Researcher: The surface this antibody Fv covers is a loop and neighbouring helices on its target, a Bacillaceae protein containing an RNA polymerase sigma-70 region 4 domain.

Target: MEGISKFEKDYPLETPEGVYALFVDYDHVKSSAYDKTDFDAVDLLIDFDKACSKVCKTERQGTAIYLVFTKHLTQREAAERMGISQQAIHQLIWNVINKVSQYYRSSMHSVNGGFKA

Starting design: VH: DVQLQESGPSLVKPSQTLSLTCSVTGDEISSRIWSWIRKFPGNRLEYMGFVVPRKPLIYNPSLKSRISITRDTSKNQYYLDLNSVTTEDTATYYCANFPKGYWGQGTLVTVSA VL: DIVLTQSPATLSVTPGNSVSLSCRASQSIDWGLHWYQQKSHESPRLLIKYIDELESGIPSRFSGSGSGTDFTLSINSVETEDFGMYFCQQSYQFPFTFGGGTKLEIK

Backbone model:
């Protein structure tokens, strides 16, 4: 039986590196999870999508994430399509990555530090 | 009990490829994020890049696509290749694992004619 | 790239006294600031992650604080084993970067 500790090992979502890793691996994890009926992986993806939707406050953030991680454009290509600088794309995606990691880190502290109202 | 150990040549000639190995014991590299970090003379540290479980790595742009990080899960090792080295690549090279904070002992690589 | 500036470059202290080491970021880095110790002839060791989370096995005399761009590592009652280099590191925006270090040495 595979549990939460496997997902923490594979994708430490409390870290920016782990969040980046899941963004990059998303399609692989999704395809594998449904092909093998891996409900723990499906639950991971549902929770990750929820976290992403909570932290993406602007349409530009969502568009940048979509172009880079779903459409697999380079940051330069995404910047051209959005009419902004490559540096702006870089900031948009890393801001989202860090906010998602903070979401998971806050959830970990909430559980470890006791009950919240 | 995770241990990381770097190995490879201590001297590399300019224009050649620097190739290092990180051997990991106490954990499986297939399910973790692994990094290469180097320390230049004068105590400047540079985060070179990291590799994710099943995907290609992300590089520090300062390395101008000269860098490649690969792995061999059957040997529980991951590797650094740095192409077209110059004397400015002389440094102590560390393999590392974040978020658990494990680092190898480091290996000094000197680039000299 | 986000620049981390550490001060002082060198800090001399008598064991038993307390010290504070500064790290200043060139832009806000949220919670993405970590502290490492590197003693002579050793690899770096993670002390504190995410500003103030003490890593397992690190003595409680170490603590971290700060927000935004200004961060501090505090060592309460320095022990002889604490002498060495201290680096801050940001993981807010890739490439992740390190500060230039503060050398903690015996008076």
């Amino acid at each position: 039986m595979e549990g939460i500790s496997k997902f923490e090992k594979d994708y430490p979502l409390e870290t920016p590196e782990g969040v980046y890793a899941l963004f990059v691996d998303y399609d692989h994890v999704k395809s594998s999870a449904y092909d093998k009926t891996d409900f723990d992986a499906v639950d991971l993806l549902i929770d990750f999508d929820k976290a992403c939707s909570k932290v993406c406050k602007t349409e530009r953030q969502g568009t940048a994430i979509y172009l880079v991680f779903t459409k697999h454009l380079t940051q330069r290509e995404a910047a051209e399509r959005m009419g902004i600088s490559q540096q702006a794309i870089h900031q948009l995606i890393w801001n989202v990555i860090n906010k998602v990691s903070q979401y998971y880190r806050s959830s970990m502290h909430s559980v470890n530090g006791g009950f919240k109202a | 009990d995770v241990q990381l150990q770097e190995s490879g040549p201590s001297l590399v000639k300019p224009s050649q490829t620097l190739s290092l190995t990180c051997s990991v014991t106490g954990d499986e590299i297939s399910s973790r994020i692994w990094s290469w970090i180097r320390k230049f003379p004068g105590n400047r540290l540079e985060y070179m890049g990291f590799v994710v479980p099943r995907k290609p790595l992300i590089y520090n742009p300062s390395l101008k696509s000269r860098i490649s990080i690969t792995r061999d899960t059957s040997k529980n090792q991951y590797y650094l290749d740095l192409n077209s080295v110059t004397t400015e690549d002389t440094a102590t090279y560390y393999c590392a694992n974040f978020p658990k904070g494990y680092w190898g002992q480091g290996t000094l690589v000197t680039v000299s004619a | 790239d986000i620049v981390l500036t550490q001060s002082p470059a060198t800090l001399s202290v008598t064991p038993g006294n307390s010290v504070s080491l500064s790290c200043r970021a060139s832009q806000s880095i949220d919670w993405g600031l970590h502290w490492y110790q590197q003693k002579s002839h050793e690899s770096p060791r993670l002390l504190i992650k995410y500003i103030d989370e003490l890593e397992s096995g690190i003595p409680s005399r170490f603590s971290g604080s700060g927000s935004g761009t200004d961060f501090t590592l505090s060592i309460n009652s320095v022990e002889t084993e604490d002498f060495g280099m201290y680096f801050c590191q940001q993981s807010y925006q890739f490439p992740f970067t390190f500060g230039g270090g503060t050398k903690l040495e015996i008076k």

Modeller: Every structure and binding change here is a computational prediction, with no experimental observation behind it. Numbering runs sequentially along each chain, without an antibody scheme, and each mutant is built on and compared with the best design so far.

Researcher: What does light-chain D30E do? That CDR-L1 aspartate has no consistent target contact.

Modeller: It is disfavored by the calculation. No reliable bound structure emerges, so the cost of lengthening the acid is unexplained.

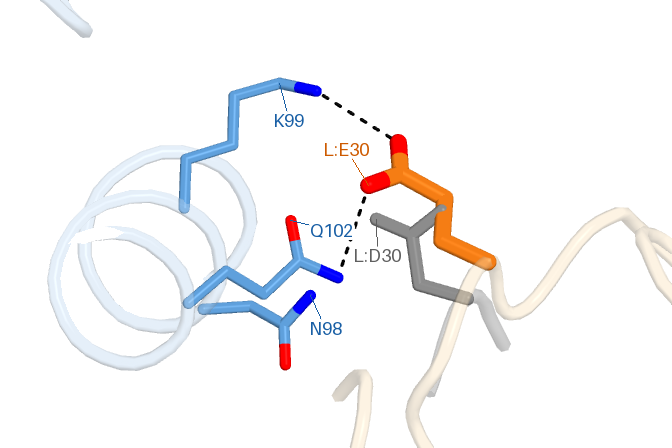
Light-chain D30E near target N98, K99 and Q102, with the old side chain gray, the new one orange and target residues blue. Dashes in these pictures mark polar contacts in a single prediction; a bond that most other predictions lack is treated as absent in the text.

Researcher: Light-chain Y50, in CDR-L2, hydrogen-bonds to the target's E14 backbone and rests against its R105. What about Y50R?

Modeller: Predicted affinity is lower. The arginine's placement is uncertain, but a positive charge beside target R105 is plausibly repelled.

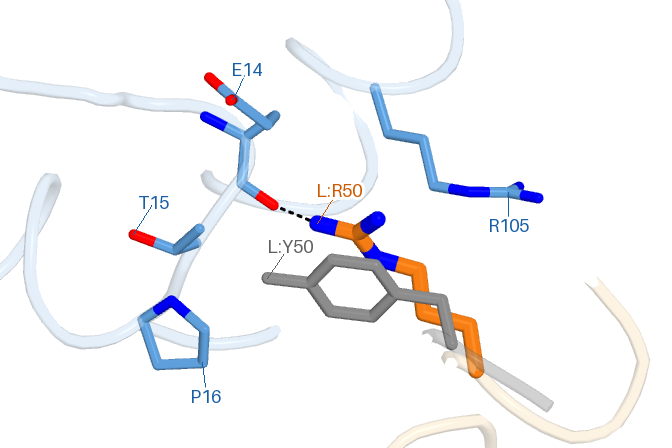
Light-chain Y50R with target E14 and R105.

Researcher: And heavy-chain K55R/light-chain F96Y? The lysine touches target V24, and the phenylalanine meets target E17 and W94.

Modeller: The pair underperforms in silico, without a dependable binding geometry. The added hydroxyl may be awkward to bury, though either change could be responsible.

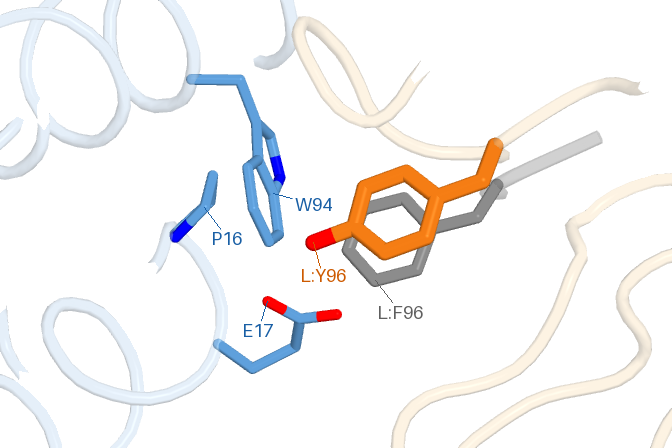
Light-chain F96Y with target P16, E17 and W94.

Researcher: In CDR-H3, heavy-chain P99 lies against target T15. How does P99V fare?

Modeller: It is predicted to be roughly neutral, so proline stays. Valine touches target P12, T15 and E17, and heavy-chain V52 reaches target Y20, but heavy-chain S31 leaves target K9. These shifts may cancel out.

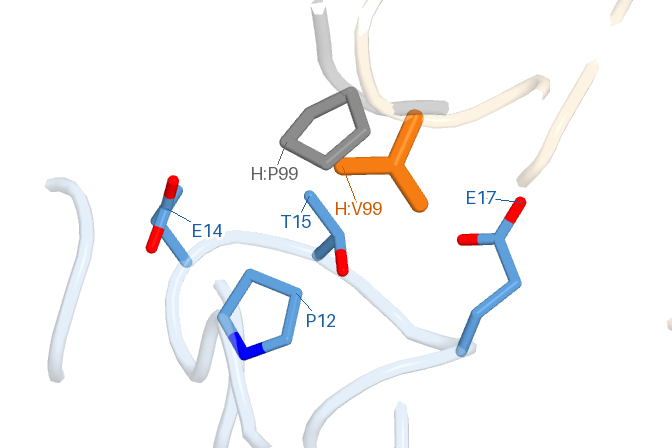
Heavy-chain P99V with target P12, T15 and E17.

Researcher: What of heavy-chain I33Y/light-chain F96H? The CDR-H1 isoleucine covers target P12 and E17, and the CDR-L3 phenylalanine target E17 and W94.

Modeller: That is computed to be unfavorable, and the new contacts are unclear. Both changes add polarity around target E17, perhaps disturbing nonpolar packing, but their effects are inseparable.

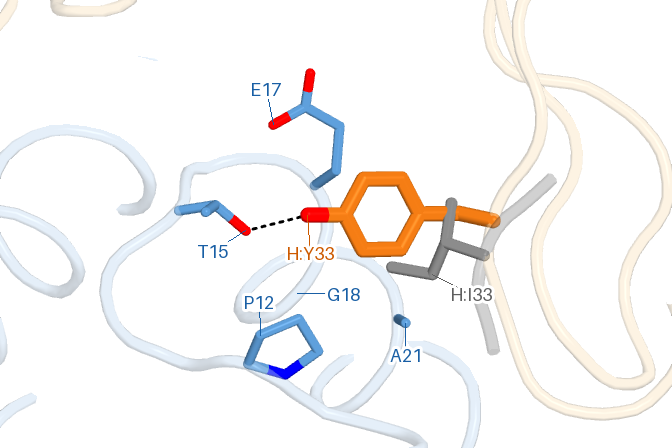
Heavy-chain I33Y with target P12, E17 and A21.

Researcher: Suppose heavy-chain I33V simply trims that side chain over target P12 and E17?

Modeller: The mutant underperforms in silico, leaving the starting design in place. Its bound arrangement is unresolved, but the missing methyl group may be needed to fill that space.

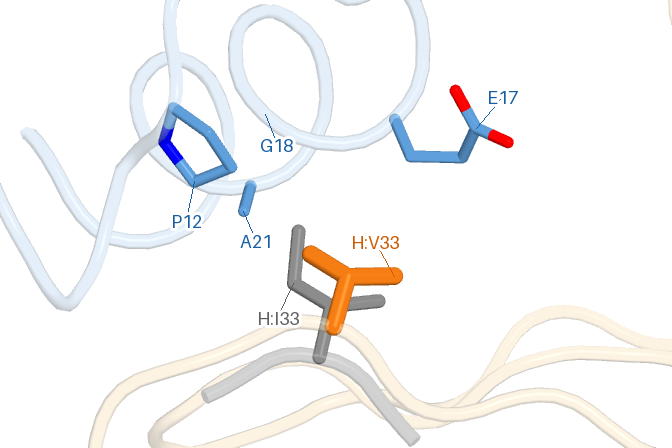
Heavy-chain I33V with target P12, E17 and A21.

Researcher: Heavy-chain S30, also in CDR-H1, makes no regular contact with the target. What happens with S30T?

Modeller: Predicted affinity is much higher, and the change is carried forward. Threonine has no lasting contact either, but heavy-chain R32 gains a backbone-to-backbone hydrogen bond with target K9. The branched side chain may help indirectly by shaping the loop.

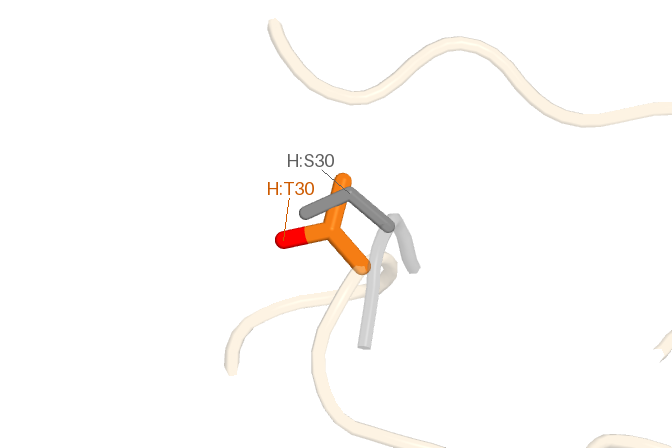
Heavy-chain S30T, with no target residue near enough to draw.

Researcher: How about heavy-chain I58L, where CDR-H2 leans on target Y20?

Modeller: The calculation disfavors it. Leucine touches target Y20 and W94, heavy-chain P56 reaches target V24, and light-chain D52 forms a salt bridge with target K116. However, heavy-chain K55 leaves target V24 and the backbone bond to target K9 disappears, possibly outweighing those gains.

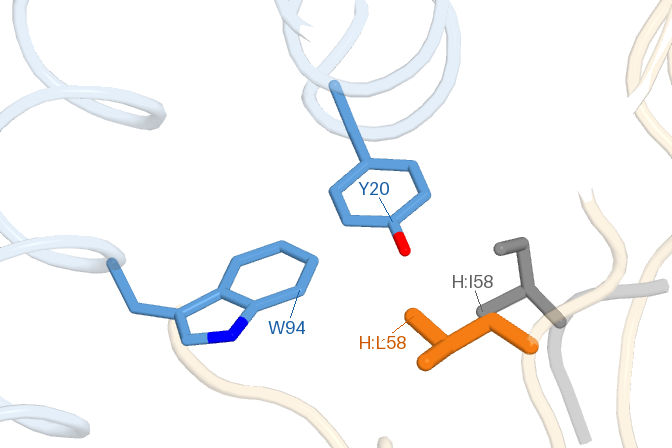
Heavy-chain I58L with target Y20 and W94.

Researcher: And heavy-chain I33N/F98N? The isoleucine sits on target P12 and E17, while the CDR-H3 phenylalanine only grazes that glutamate.

Modeller: This is predicted to be strongly deleterious, with no trustworthy complex. Lost isoleucine packing would fit the earlier mutants, although this pair cannot isolate the cause.

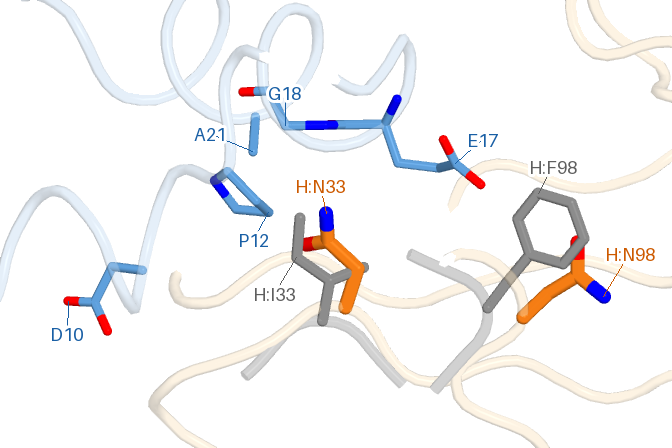
Heavy-chain I33N/F98N with target P12, E17 and A21.

Researcher: In CDR-H2, heavy-chain F50 contacts target E17 and Y20, and heavy-chain V52 contacts target A21. What does F50K/V52W give?

Modeller: Much lower predicted affinity, and no clear placement. Burying a charge and crowding the helix with tryptophan are both possible causes.

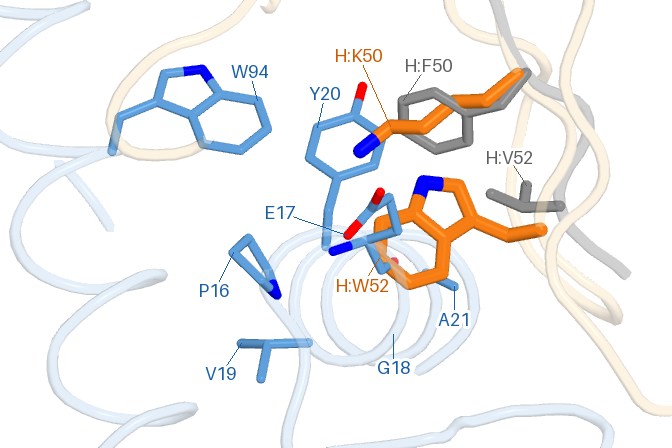
Heavy-chain F50K/V52W laid onto the earlier design's pose, with target E17, Y20, A21 and W94.

Researcher: What about heavy-chain F98T, replacing the ring that brushes target E17?

Modeller: It outperforms in silico and joins heavy-chain S30T in the best design so far. Threonine also scarcely reaches target E17, but heavy-chain P99 now presses against that residue, and heavy-chain D27 forms a salt bridge with target K9. Removing bulk may let the neighbouring loops settle closer.

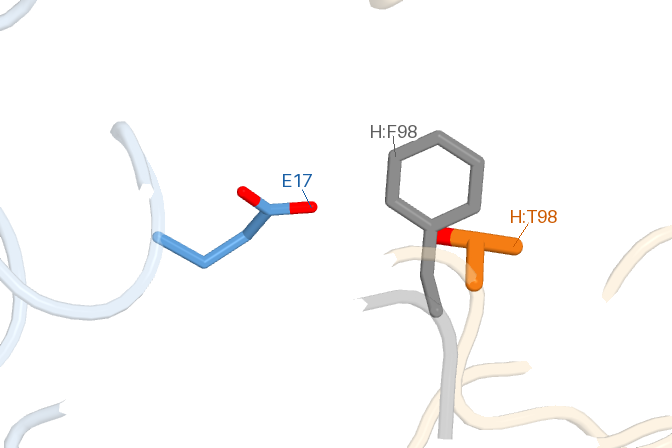
Heavy-chain F98T with target E17.

Researcher: How does heavy-chain F50I/R54K do? The phenylalanine meets target E17 and Y20. The arginine now lies along target D25 and H28, hydrogen-bonding to the histidine.

Modeller: It is strongly disfavored by the calculation. Lysine keeps the packing and makes a backbone hydrogen bond to target D25, but lacks the histidine bond. Isoleucine has no stable target contact, heavy-chain I58 loses target W94, and heavy-chain P99 loses target T15. A gap left by the ring is plausible, though both changes may contribute.

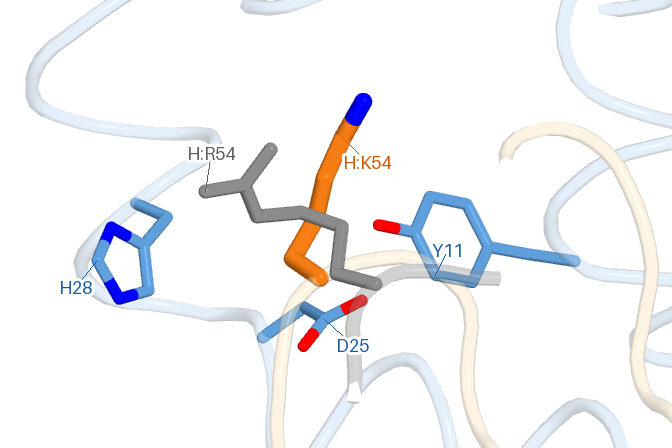
Heavy-chain R54K with target Y11, D25 and H28.

Researcher: And heavy-chain R54S alone, at that contact with target D25 and H28?

Modeller: It is computed to be unfavorable. Serine hydrogen-bonds to target D25 but gives up the packing and the bond to target H28. Arginine's reach and hydrogen-bonding tip both seem useful.

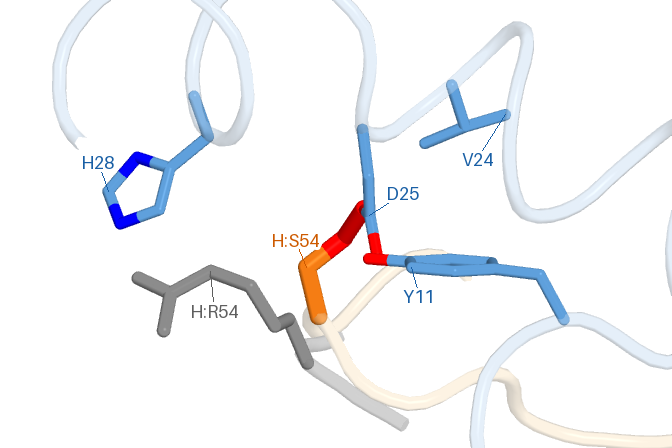
Heavy-chain R54S with target D25 and H28.

Researcher: What does heavy-chain F50K do by itself, where the ring meets target E17 and Y20?

Modeller: It underperforms by a wide margin in silico, so this change is damaging even without heavy-chain V52W. The geometry is uncertain, but together with the isoleucine mutant it suggests a need for a broad, nonpolar ring.

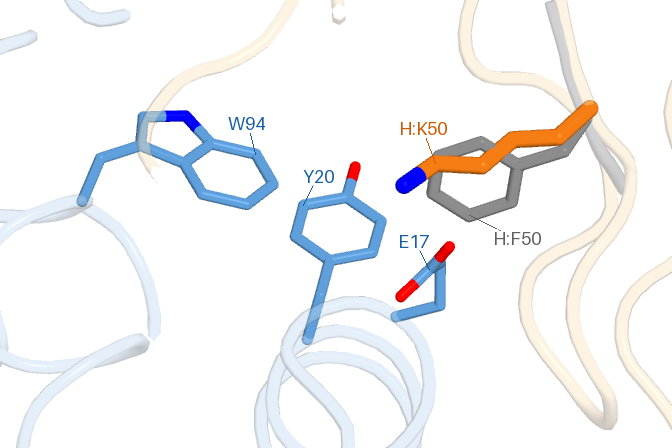
Heavy-chain F50K laid onto the earlier design's pose, with target E17, Y20 and W94.

Researcher: What about light-chain Y50R/Y92L? The first tyrosine engages target E14 and R105. The second, in CDR-L3, hydrogen-bonds to target N95 and holds target N98 through packing and a backbone bond.

Modeller: Predicted affinity is far lower. Arginine keeps the bond to the target's E14 backbone but puts like charge beside its R105. Leucine retains target N98 and loses target N95, while heavy-chain R54 loses its bond to target H28. Repulsion and lost hydrogen bonds probably contribute, in unknown shares.

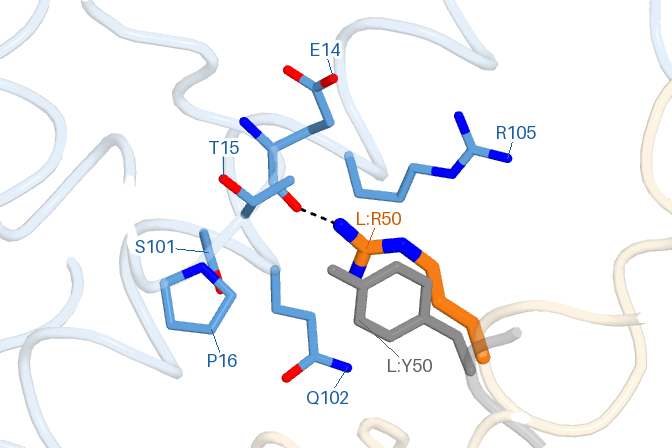
Light-chain Y50R with target E14, Q102 and R105.

Researcher: Heavy-chain V52 currently touches target Y20 and A21, and heavy-chain P56 touches target V24. What comes of V52T/P56N?

Modeller: It is predicted to be highly beneficial, and both changes are kept. Threonine stays against target A21, asparagine stays against target V24 and bonds to its backbone, and both hydrogen-bond to target D25. Small donors around that carboxylate apparently outweigh losing heavy-chain R54's bond to target H28 and heavy-chain I58's contact with target W94. Neither change can be credited alone.

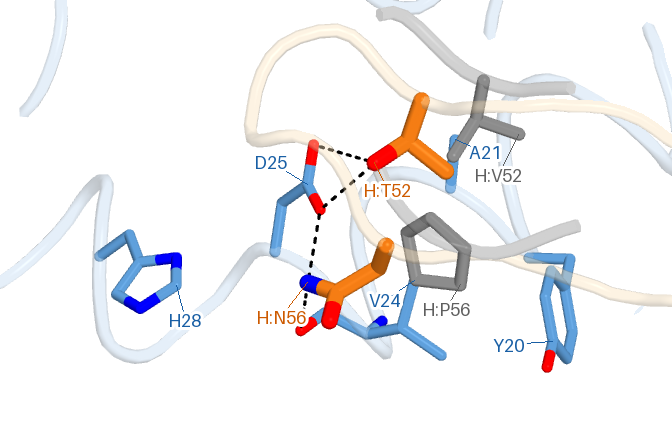
Heavy-chain V52T/P56N with target A21, V24 and D25.

Researcher: And light-chain S91G? That CDR-L3 serine just skims target P16 and N98.

Modeller: Predicted affinity is about the same, so serine remains. Glycine makes similarly faint contact, and light-chain E53 gains a salt bridge with target R105 without evident benefit. The serine side chain probably contributes little.

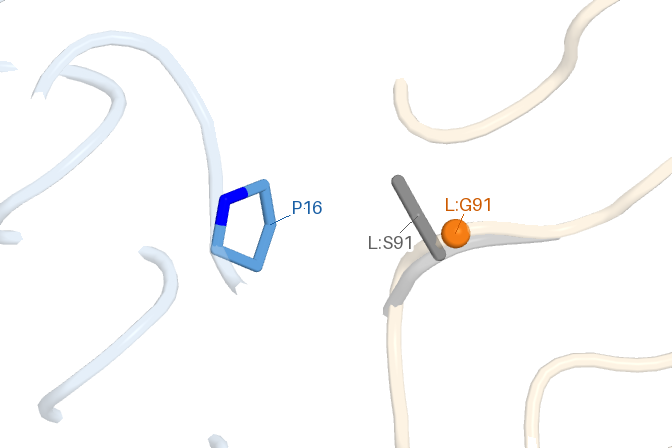
Light-chain S91G with target P16.

Researcher: Which design is best overall?

Modeller: The one carrying heavy-chain S30T/V52T/P56N/F98T. It far outperforms the start in silico, with a confidently modelled interface.

Its sequence: VH: DVQLQESGPSLVKPSQTLSLTCSVTGDEITSRIWSWIRKFPGNRLEYMGFVTPRKNLIYNPSLKSRISITRDTSKNQYYLDLNSVTTEDTATYYCANTPKGYWGQGTLVTVSA VL: DIVLTQSPATLSVTPGNSVSLSCRASQSIDWGLHWYQQKSHESPRLLIKYIDELESGIPSRFSGSGSGTDFTLSINSVETEDFGMYFCQQSYQFPFTFGGGTKLEIK

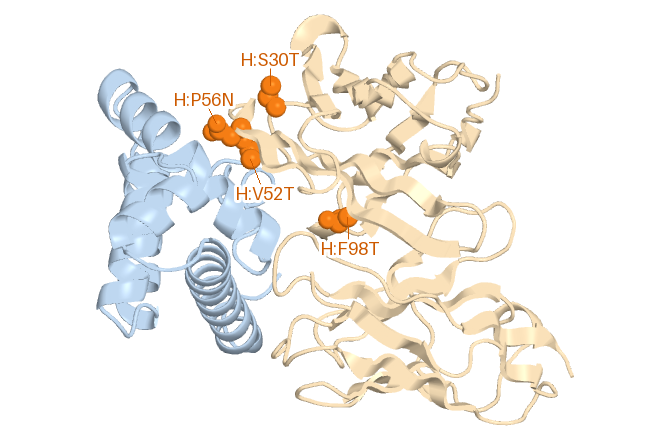
The whole final complex, with the target pale blue, the binder pale orange and side chains that differ from the start as orange spheres.

Researcher: What does this target want from a binder?

Modeller: The predictions favor a nonpolar centre, with heavy-chain I33, F50 and I58 and light-chain F96 covering target P12, E17, Y20 and W94. Beside it, they favor small hydrogen-bond donors at heavy-chain 52 and 56, taken together, facing target D25, and a long arginine at heavy-chain 54 reaching target H28. Tyrosines at light-chain 50 and 92 supply hydrogen bonds to the target's E14 backbone and N95. Threonine suits heavy-chain 30 and 98, perhaps through loop shape, and the latter bonds to target E17 in the final model.

The calculations argue against putting positive charge beside target R105, replacing the ring at heavy-chain 50, or altering the isoleucine at heavy-chain 33. Even conservative changes can lower predicted affinity, and added contacts need weighing against those lost elsewhere.